# Binder replacements against a metal-dependent hydrolase

The target is a metal-dependent hydrolase from Cystobacterineae.

Target sequence: MGFPDSFNNIFAPPMRGQEFFIMSNRKAHSTVGAVVGSINAARCLPAGQASIHNIAEVLGGALGGVVGSRLPDIIEPAIHSHHRSFAHSVTVASGVATKGMSISADMASWCRDQAEMFRQRAVEHSARPDGSALAQLFYSLMEFLLHFAAGFVSGIPAGYVSHLAMDMTTPRSIPLVVRGF

Starting minibinder sequence: MKEEDVVKFLDKVAAASDDPDIKELVETIKEAMKVTDKIMKTKDPKEEDRLIRKSLKLLKKIAKLVIKILKNA

Computed backbone of the complex, before any changes:
């Protein structure tokens, strides 16, 4: 029993319903993931950071949100065992989100520290009369990309949480594949 | 936080994903990290330039994978 016919009728006359519904859910998760990932990266921006690097981190957050939203449901066995216990599922999901946000914050800080090392390398090359233009460009690019990476890692847990939240509010269960994180 | 902790996180992301493009993105990022470590350690400008050119090829591959992943979003 379930809603297979009503799903098909809602989304796709004529019938490409199951393929279209599966693709629509994936796009919805990715779209929401990109939005919440970029918002979380923006929320985590350090004070006084250059505007170009803020832009890089927000863009990275969007990608991280997409990636995070496409990860399989990694629900603890307690959530999986108790599909009908909404309060228990929310408690476990909140714990996963809190741990993920803490880890991603540490990794984003590491990325920004690496970006600072690359900034210093670019300055060193620009100060030398014989400095390599290729090296200066590369180190500046790496600085930008490490800020993008800081946003990316910040976006992953936000995208994952949005995936779980969307699945908890739908009439169908999350896929039963369990993976350790 | 150490670089190896970042690599472990990337490996977990790849293992958790069913998307082969995400798995390949992670592997390409890990290779780029190894080349970058060598760039930061070398003192020979000619070797630095050679490694930078290698790293740029990997960054190009990363960009193509990102675009492909976003097209499938």
């Amino acid at each position: 029993m379930g809603f297979p016919d009503s799903f098909n009728n809602i989304f796709a006359p004529p019938m490409r319903g199951q393929e279209f519904f599966i693709m629509s859910n994936r796009k919805a998760h990715s779209t929401v993931g990109a939005v919440v990932g970029s918002i979380n990266a923006a929320r985590c921006l350090p004070a006084g950071q250059a505007s170009i690097h803020n832009i890089a981190e927000v863009l990275g957050g969007a990608l991280g949100g997409v990636v995070g939203s496409r990860l399989p449901d990694i629900i603890e066995p307690a959530i999986h065992s108790h599909h009908r216990s909404f309060a228990h599922s929310v408690t476990v999901a909140s714990g996963v989100a809190t741990k993920g946000m803490s880890i991603s914050a540490d990794m984003a800080s590491w990325c920004r520290d690496q970006a600072e090392m690359f900034r210093q390398r670019a300055v060193e090359h620009s100060a030398r009369p014989d400095g390599s233009a290729l090296a200066q460009l590369f180190y500046s690019l790496m600085e930008f990309l490490l800020h993008f990476a800081a946003g990316f890692v910040s976006g992953i847990p936000a995208g994952y949480v949005s995936h779980l939240a969307m699945d908890m509010t739908t009439p169908r269960s999350i896929p039963l594949v369990v993976r350790g994180f | 936080m150490k670089e190896e902790d970042v690599v472990k996180f990337l490996d977990k992301v790849a293992a958790a994903s069913d998307d082969p493009d995400i798995k390949e993105l992670v592997e390409t990022i890990k290779e780029a990290m190894k080349v970058t470590d060598k760039i930061m350690k070398t003192k020979d400008p000619k070797e630095e330039d050679r490694l930078i050119r290698k790293s740029l090829k990997l960054l190009k591959k990363i960009a193509k994978l990102v675009i492909k992943i976003l097209k499938n979003a």

All structures and binding effects here are computed predictions, not laboratory measurements.

## Trial 1: M40W, I52F and L59T

What would you expect if M40W, I52F and L59T were applied to the binder?

Prediction: Expect far weaker binding. In the starting design, M40 on helix 2 rests against target F118 and R121. On helix 3, I52 meets target L134, A135 and F138, and L59 meets target L145. The variant has no reliable modelled pose, so crowding by the aromatic rings and lost hydrophobic packing at position 59 are only possible explanations. The starting design remains the parent, the best design so far, on which the next trial builds.

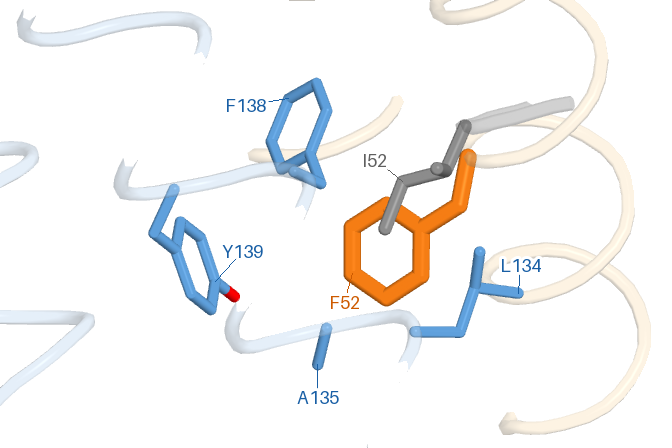
I52F, with the old side chain in gray, the new one in orange, and target L134, A135, F138 and Y139 in blue. These views use one predicted model apiece and draw its polar contacts as dashes; a bond that most other predictions lack is treated as absent in the text.

## Trial 2: T36L

Does T36L rate as positive, negative or null for affinity?

Prediction: Null, most likely. T36 on helix 2 touches target F118, and leucine also reaches target F138 and M142. However, the binder shifts and loses contacts with target V67, R70 and I156, which may cancel the local gain. The parent stays.

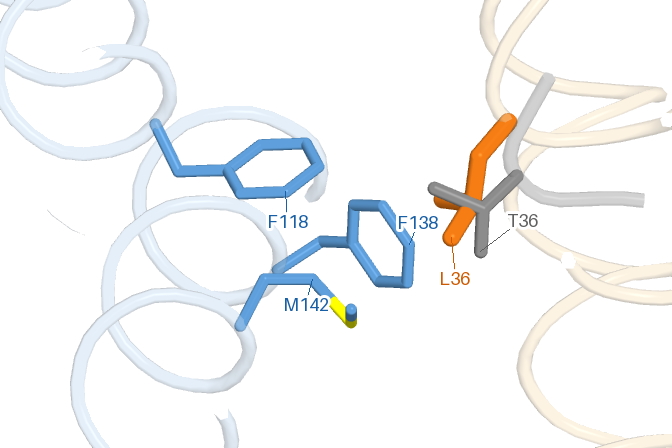
T36L beside target F118, F138 and M142.

## Trial 3: K12P

Is K12P something I'd regret ordering, binding-wise?

Prediction: Probably; computed binding gets worse. Neither residue at this helix 1 position holds a lasting contact with the target. Proline lacks the backbone NH that helical hydrogen bonding needs, so it may distort the helix, and binder E3 does lose contact with target W110. K12 is kept.

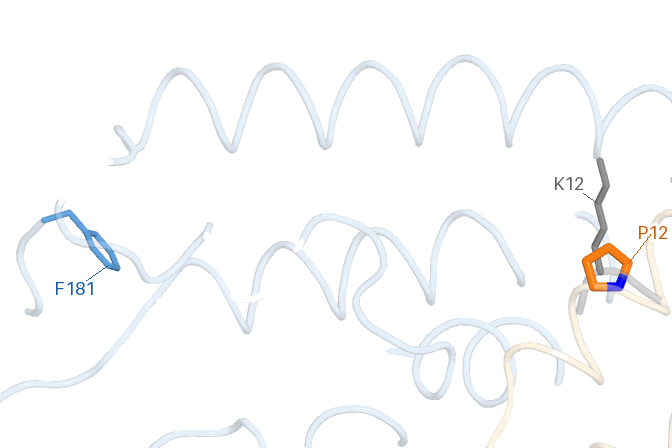
K12P shown with target F181.

## Trial 4: E48I

Could E48I boost the binder's affinity for the target?

Prediction: No, it likely reduces binding. E48 on helix 3 forms a salt bridge with target R121 and a hydrogen bond with target Y139. Isoleucine's side chain can form neither and only grazes those residues, suggesting that this spot suits a polar partner. The salt bridge from binder D19 to target R70 also disappears. The parent keeps E48.

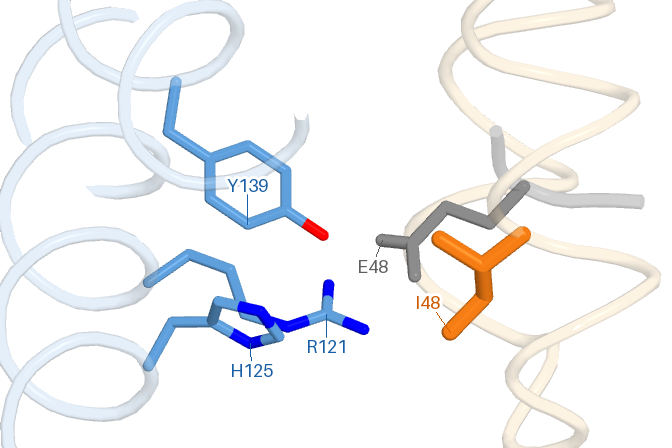
E48I near target R121, H125 and Y139.

## Trial 5: M40K

Does M40K undermine what the parent already does well?

Prediction: No, it is expected to keep pace. On helix 2, lysine trades methionine's packing against target F118 and R121 for contact with target M117 and a hydrogen bond to target Q114. The backbone hydrogen bond to target R121 survives, though binder E48 loses its salt bridge. The exchange appears even, and M40 stays.

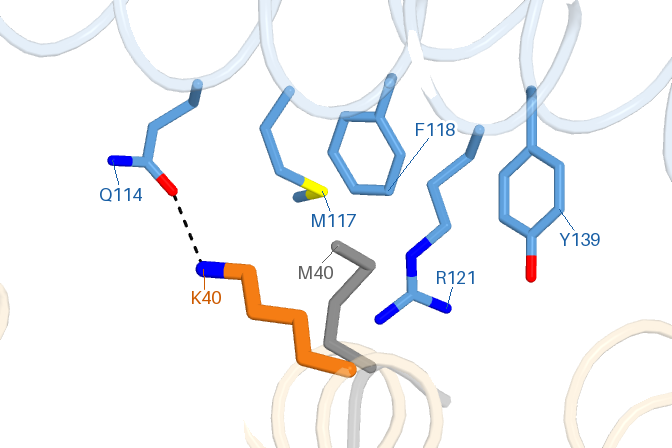
M40K among target Q114, M117, F118, R121 and Y139.

## Trial 6: E3Q, D19N and T36I

How would E3Q, D19N and T36I change the binder's engagement with the target?

Prediction: They leave modelled engagement about the same. Q3 on helix 1 keeps glutamate's contact with target W110, while neutral N19 gives up the loop's salt bridge to target R70. I36 on helix 2 retains target F118 and adds target M142. The binder repositions, gaining hydrogen bonds but losing packing elsewhere, perhaps in equal measure. None of these replacements carries forward.

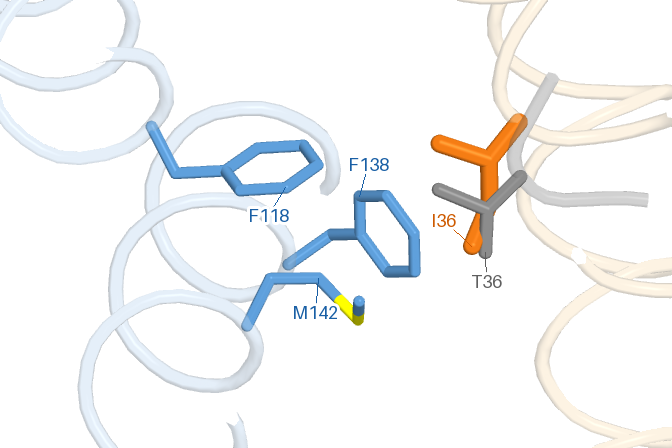
T36I beside target F118, F138 and M142.

## Trial 7: E3Q, T36L and R53K

What would you expect from combining E3Q, T36L and R53K?

Prediction: Expect roughly unchanged binding. Q3 still meets target W110, and K53 on helix 3 lies against target L134 as arginine does. L36 again adds target F138 and M142 while contacts with target V67, R70 and I156 fall away, suggesting the same trade as in trial 2. The parent is retained.

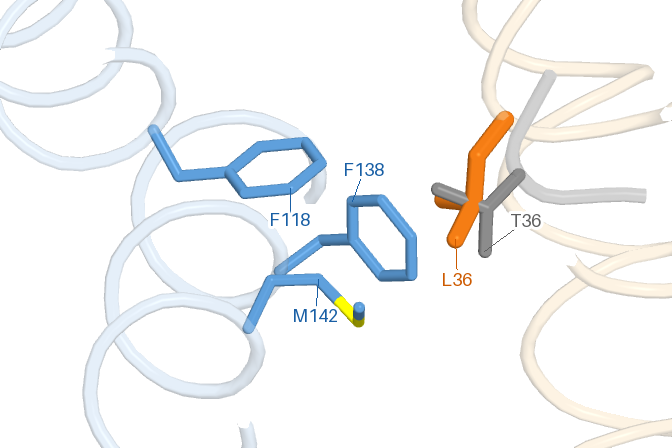
T36L with target F118, F138 and M142.

## Trial 8: A32L

Is A32L positive, negative or null for affinity?

Prediction: Positive, most likely. A32 on helix 2 has no stable target contact, whereas the longer leucine reaches target M142, plausibly filling a hydrophobic gap. Binder T36 also gains target F138, and binder V66 gains target F148. The improvement comes even though binder E48 loses its bonds to target R121 and Y139, so those do not appear indispensable. This design becomes the parent.

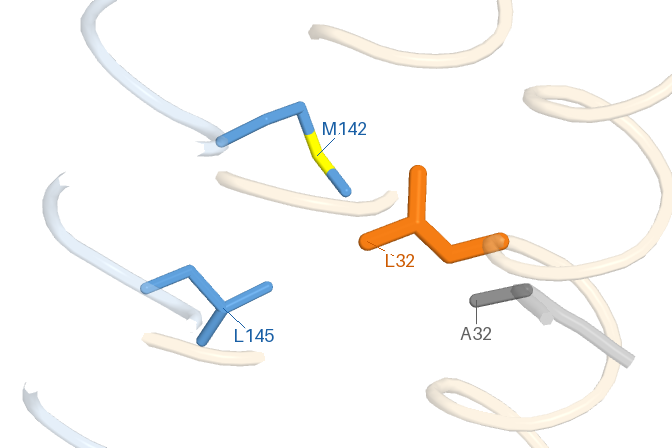
A32L near target M142 and L145.

## Trial 9: E3R, F9Q and A73K

Would I regret ordering E3R, F9Q and A73K together?

Prediction: No, predicted binding improves. On helix 1, position 3 only brushes target W110 before and after, while Q9 keeps target M107 and exchanges target I156 for I103. At the C-terminus, K73 gives up alanine's contact with target V66 and grazes target R70.

These contacts do not clearly explain the gain. New ones from binder M33 to target W110 and from binder I39 to target R121 and Y139 may help, though others vanish. No replacement can be credited alone, and all three enter the parent.

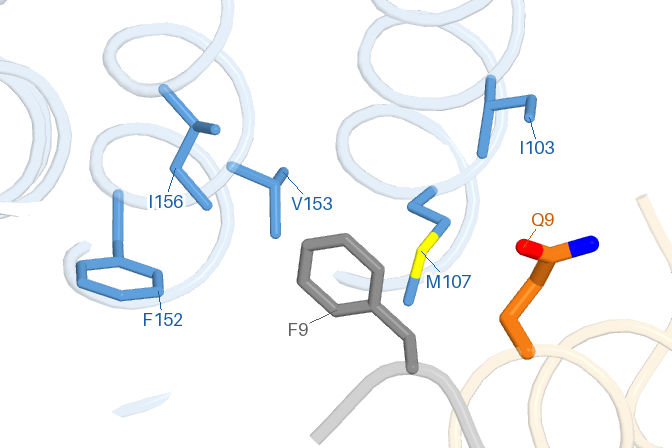
F9Q among target I103, M107, F152, V153 and I156.

## Trial 10: V6I, D49E and V66L

Could V6I, D49E and V66L tighten the binder's hold?

Prediction: No, binding likely stays level. I6 on helix 1 adds target M107 to valine's contact with target W110. On helix 3, E49 settles against target L134, which aspartate only skims, and binder position 66 has no persistent contact in either model. These conservative replacements seem to add little, and they are set aside.

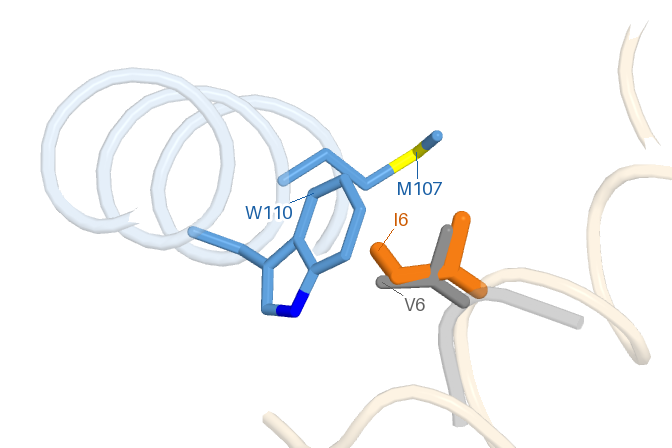
V6I beside target M107 and W110.

## Trial 11: R3M, Q9S and E48P

Do R3M, Q9S and E48P undermine the parent's strengths?

Prediction: Yes, computed binding is far worse. M3 packs against target W110 more fully than arginine, but the short S9 loses target I103 and scarcely reaches target M107. E48 bonds to target R121 and Y139 in this parent; proline removes both interactions and may disturb helix 3. That agrees with trial 4, although E48P is not isolated here. The parent stands.

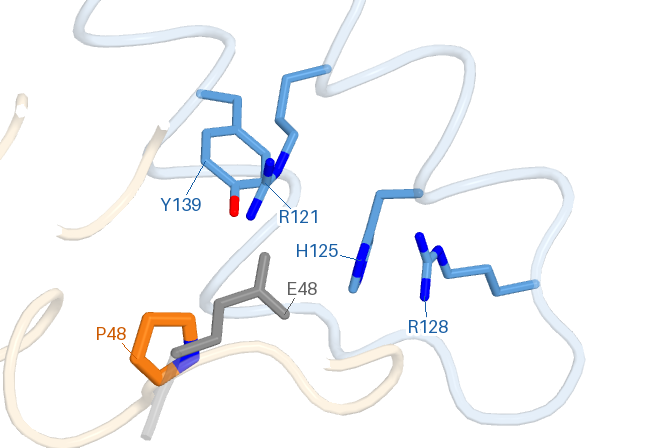
E48P near target R121, H125, R128 and Y139.

## Trial 12: R3K, Q9F and T36L

How would R3K, Q9F and T36L alter engagement with the target?

Prediction: They are expected to weaken it. K3 makes fuller contact with target W110, and L36 adds target F138 and M142. Restoring F9 keeps target M107 but loses target I103, and binder M33 leaves target W110. Since T36L is neutral on an earlier parent, the helix 1 replacements may be responsible, but that remains an inference. None is kept.

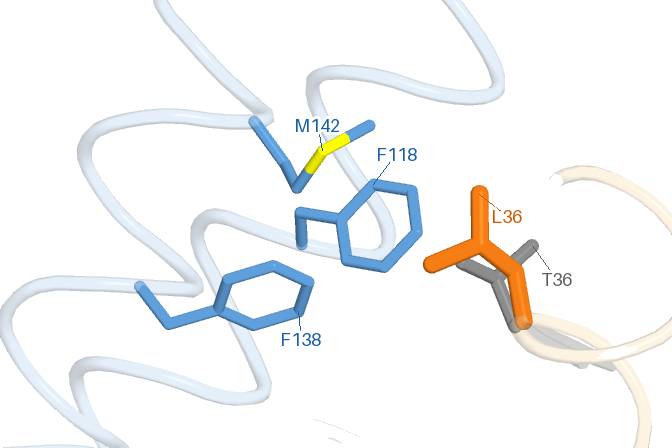
T36L alongside target F118, F138 and M142.

## Trial 13: R3Q

What would you expect from R3Q alone?

Prediction: Expect about the same binding. Glutamine rests against target W110, where arginine makes only glancing contact. The level result suggests that this helix 1 position does not need a positive charge. R3 remains in the parent.

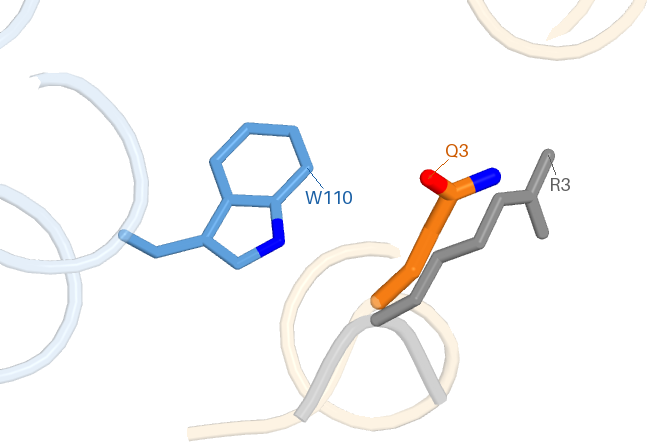
R3Q beside target W110.

## Trial 14: M1I, I52K and K73Y

How would you rate M1I, I52K and K73Y for affinity: positive, negative or null?

Prediction: Strongly negative, most likely. At the binder's ends, I1 adds target W110, and Y73 moves from the edge of target R70 onto target S30, T31 and V66. On helix 3, K52 keeps target L134 and F138 but loses target A135, and the binder shifts. Placing a charge against this hydrophobic patch may cost more than the added contacts return, though no single replacement is isolated. The parent is unchanged.

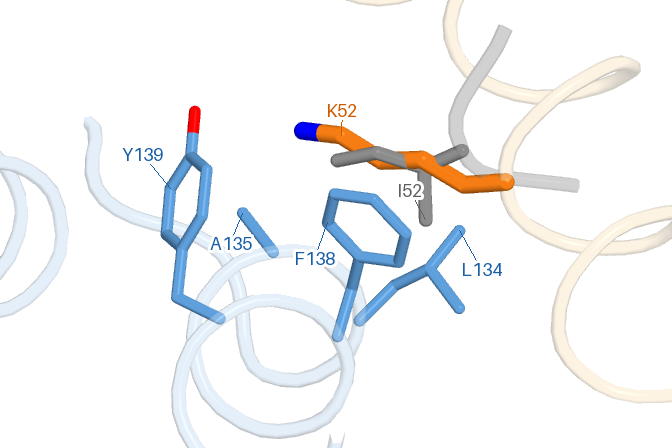
I52K among target L134, A135, F138 and Y139.

## Trial 15: I29F

Is I29F a replacement I'd regret ordering?

Prediction: No, it improves modelled binding. I29 on helix 2 makes no sustained target contact, while the larger phenylalanine reaches target L145, probably extending the hydrophobic surface one turn from binder L32. Binder V6 and L10 also gain target M107, and binder R3 gains target W110, although binder M33 and I39 each give up an interaction. I29F is carried forward.

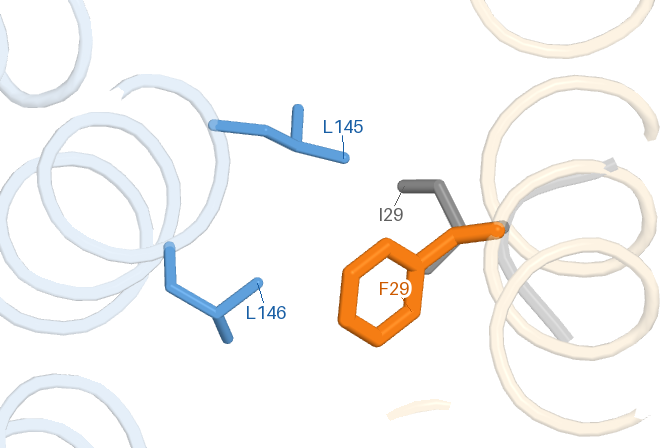
I29F near target L145 and L146, with the old binder laid onto the new pose.

## What does this target want from a binder?

The best design carries E3R, F9Q, I29F, A32L and A73K. It is predicted to bind far better than the starting design, with a confidently modelled interface.

Final sequence: MKREDVVKQLDKVAAASDDPDIKELVETFKELMKVTDKIMKTKDPKEEDRLIRKSLKLLKKIAKLVIKILKNK

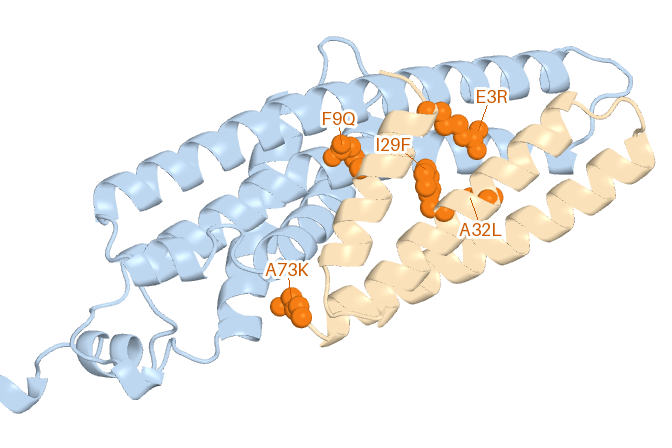
The final complex, with the target in pale blue, the binder in pale orange and side chains that differ from the start as orange spheres.

The predictions favor broad hydrophobic coverage of target F118, L134, F138, M142 and L145. Binder F29, L32, T36, I39 and M40 on helix 2 supply it, together with I52, L56, L59 and I62 on helix 3. The clearest gains come from larger hydrophobic side chains where the originals fall short of the target: leucine at 32 and phenylalanine at 29. Enlarging T36, which already makes contact, brings no predicted benefit.

Around this center, binder V6 and L10 offer aliphatic side chains to the patch at target M107 and W110, and binder V66, I69 and L70 cover target L63. Binder D19 supplies an acidic partner for target R70. Glutamine at binder position 9 appears suitable, though it is never tested alone, and position 3 tolerates several polar residues.

The predictions also favor keeping glutamate at binder position 48, even though its contacts come and go, and avoiding proline in the helices. Less certainly, because the evidence comes from combined replacements, they argue against lysine at 52 and against bulky aromatics at 40 and 52 together with threonine at 59.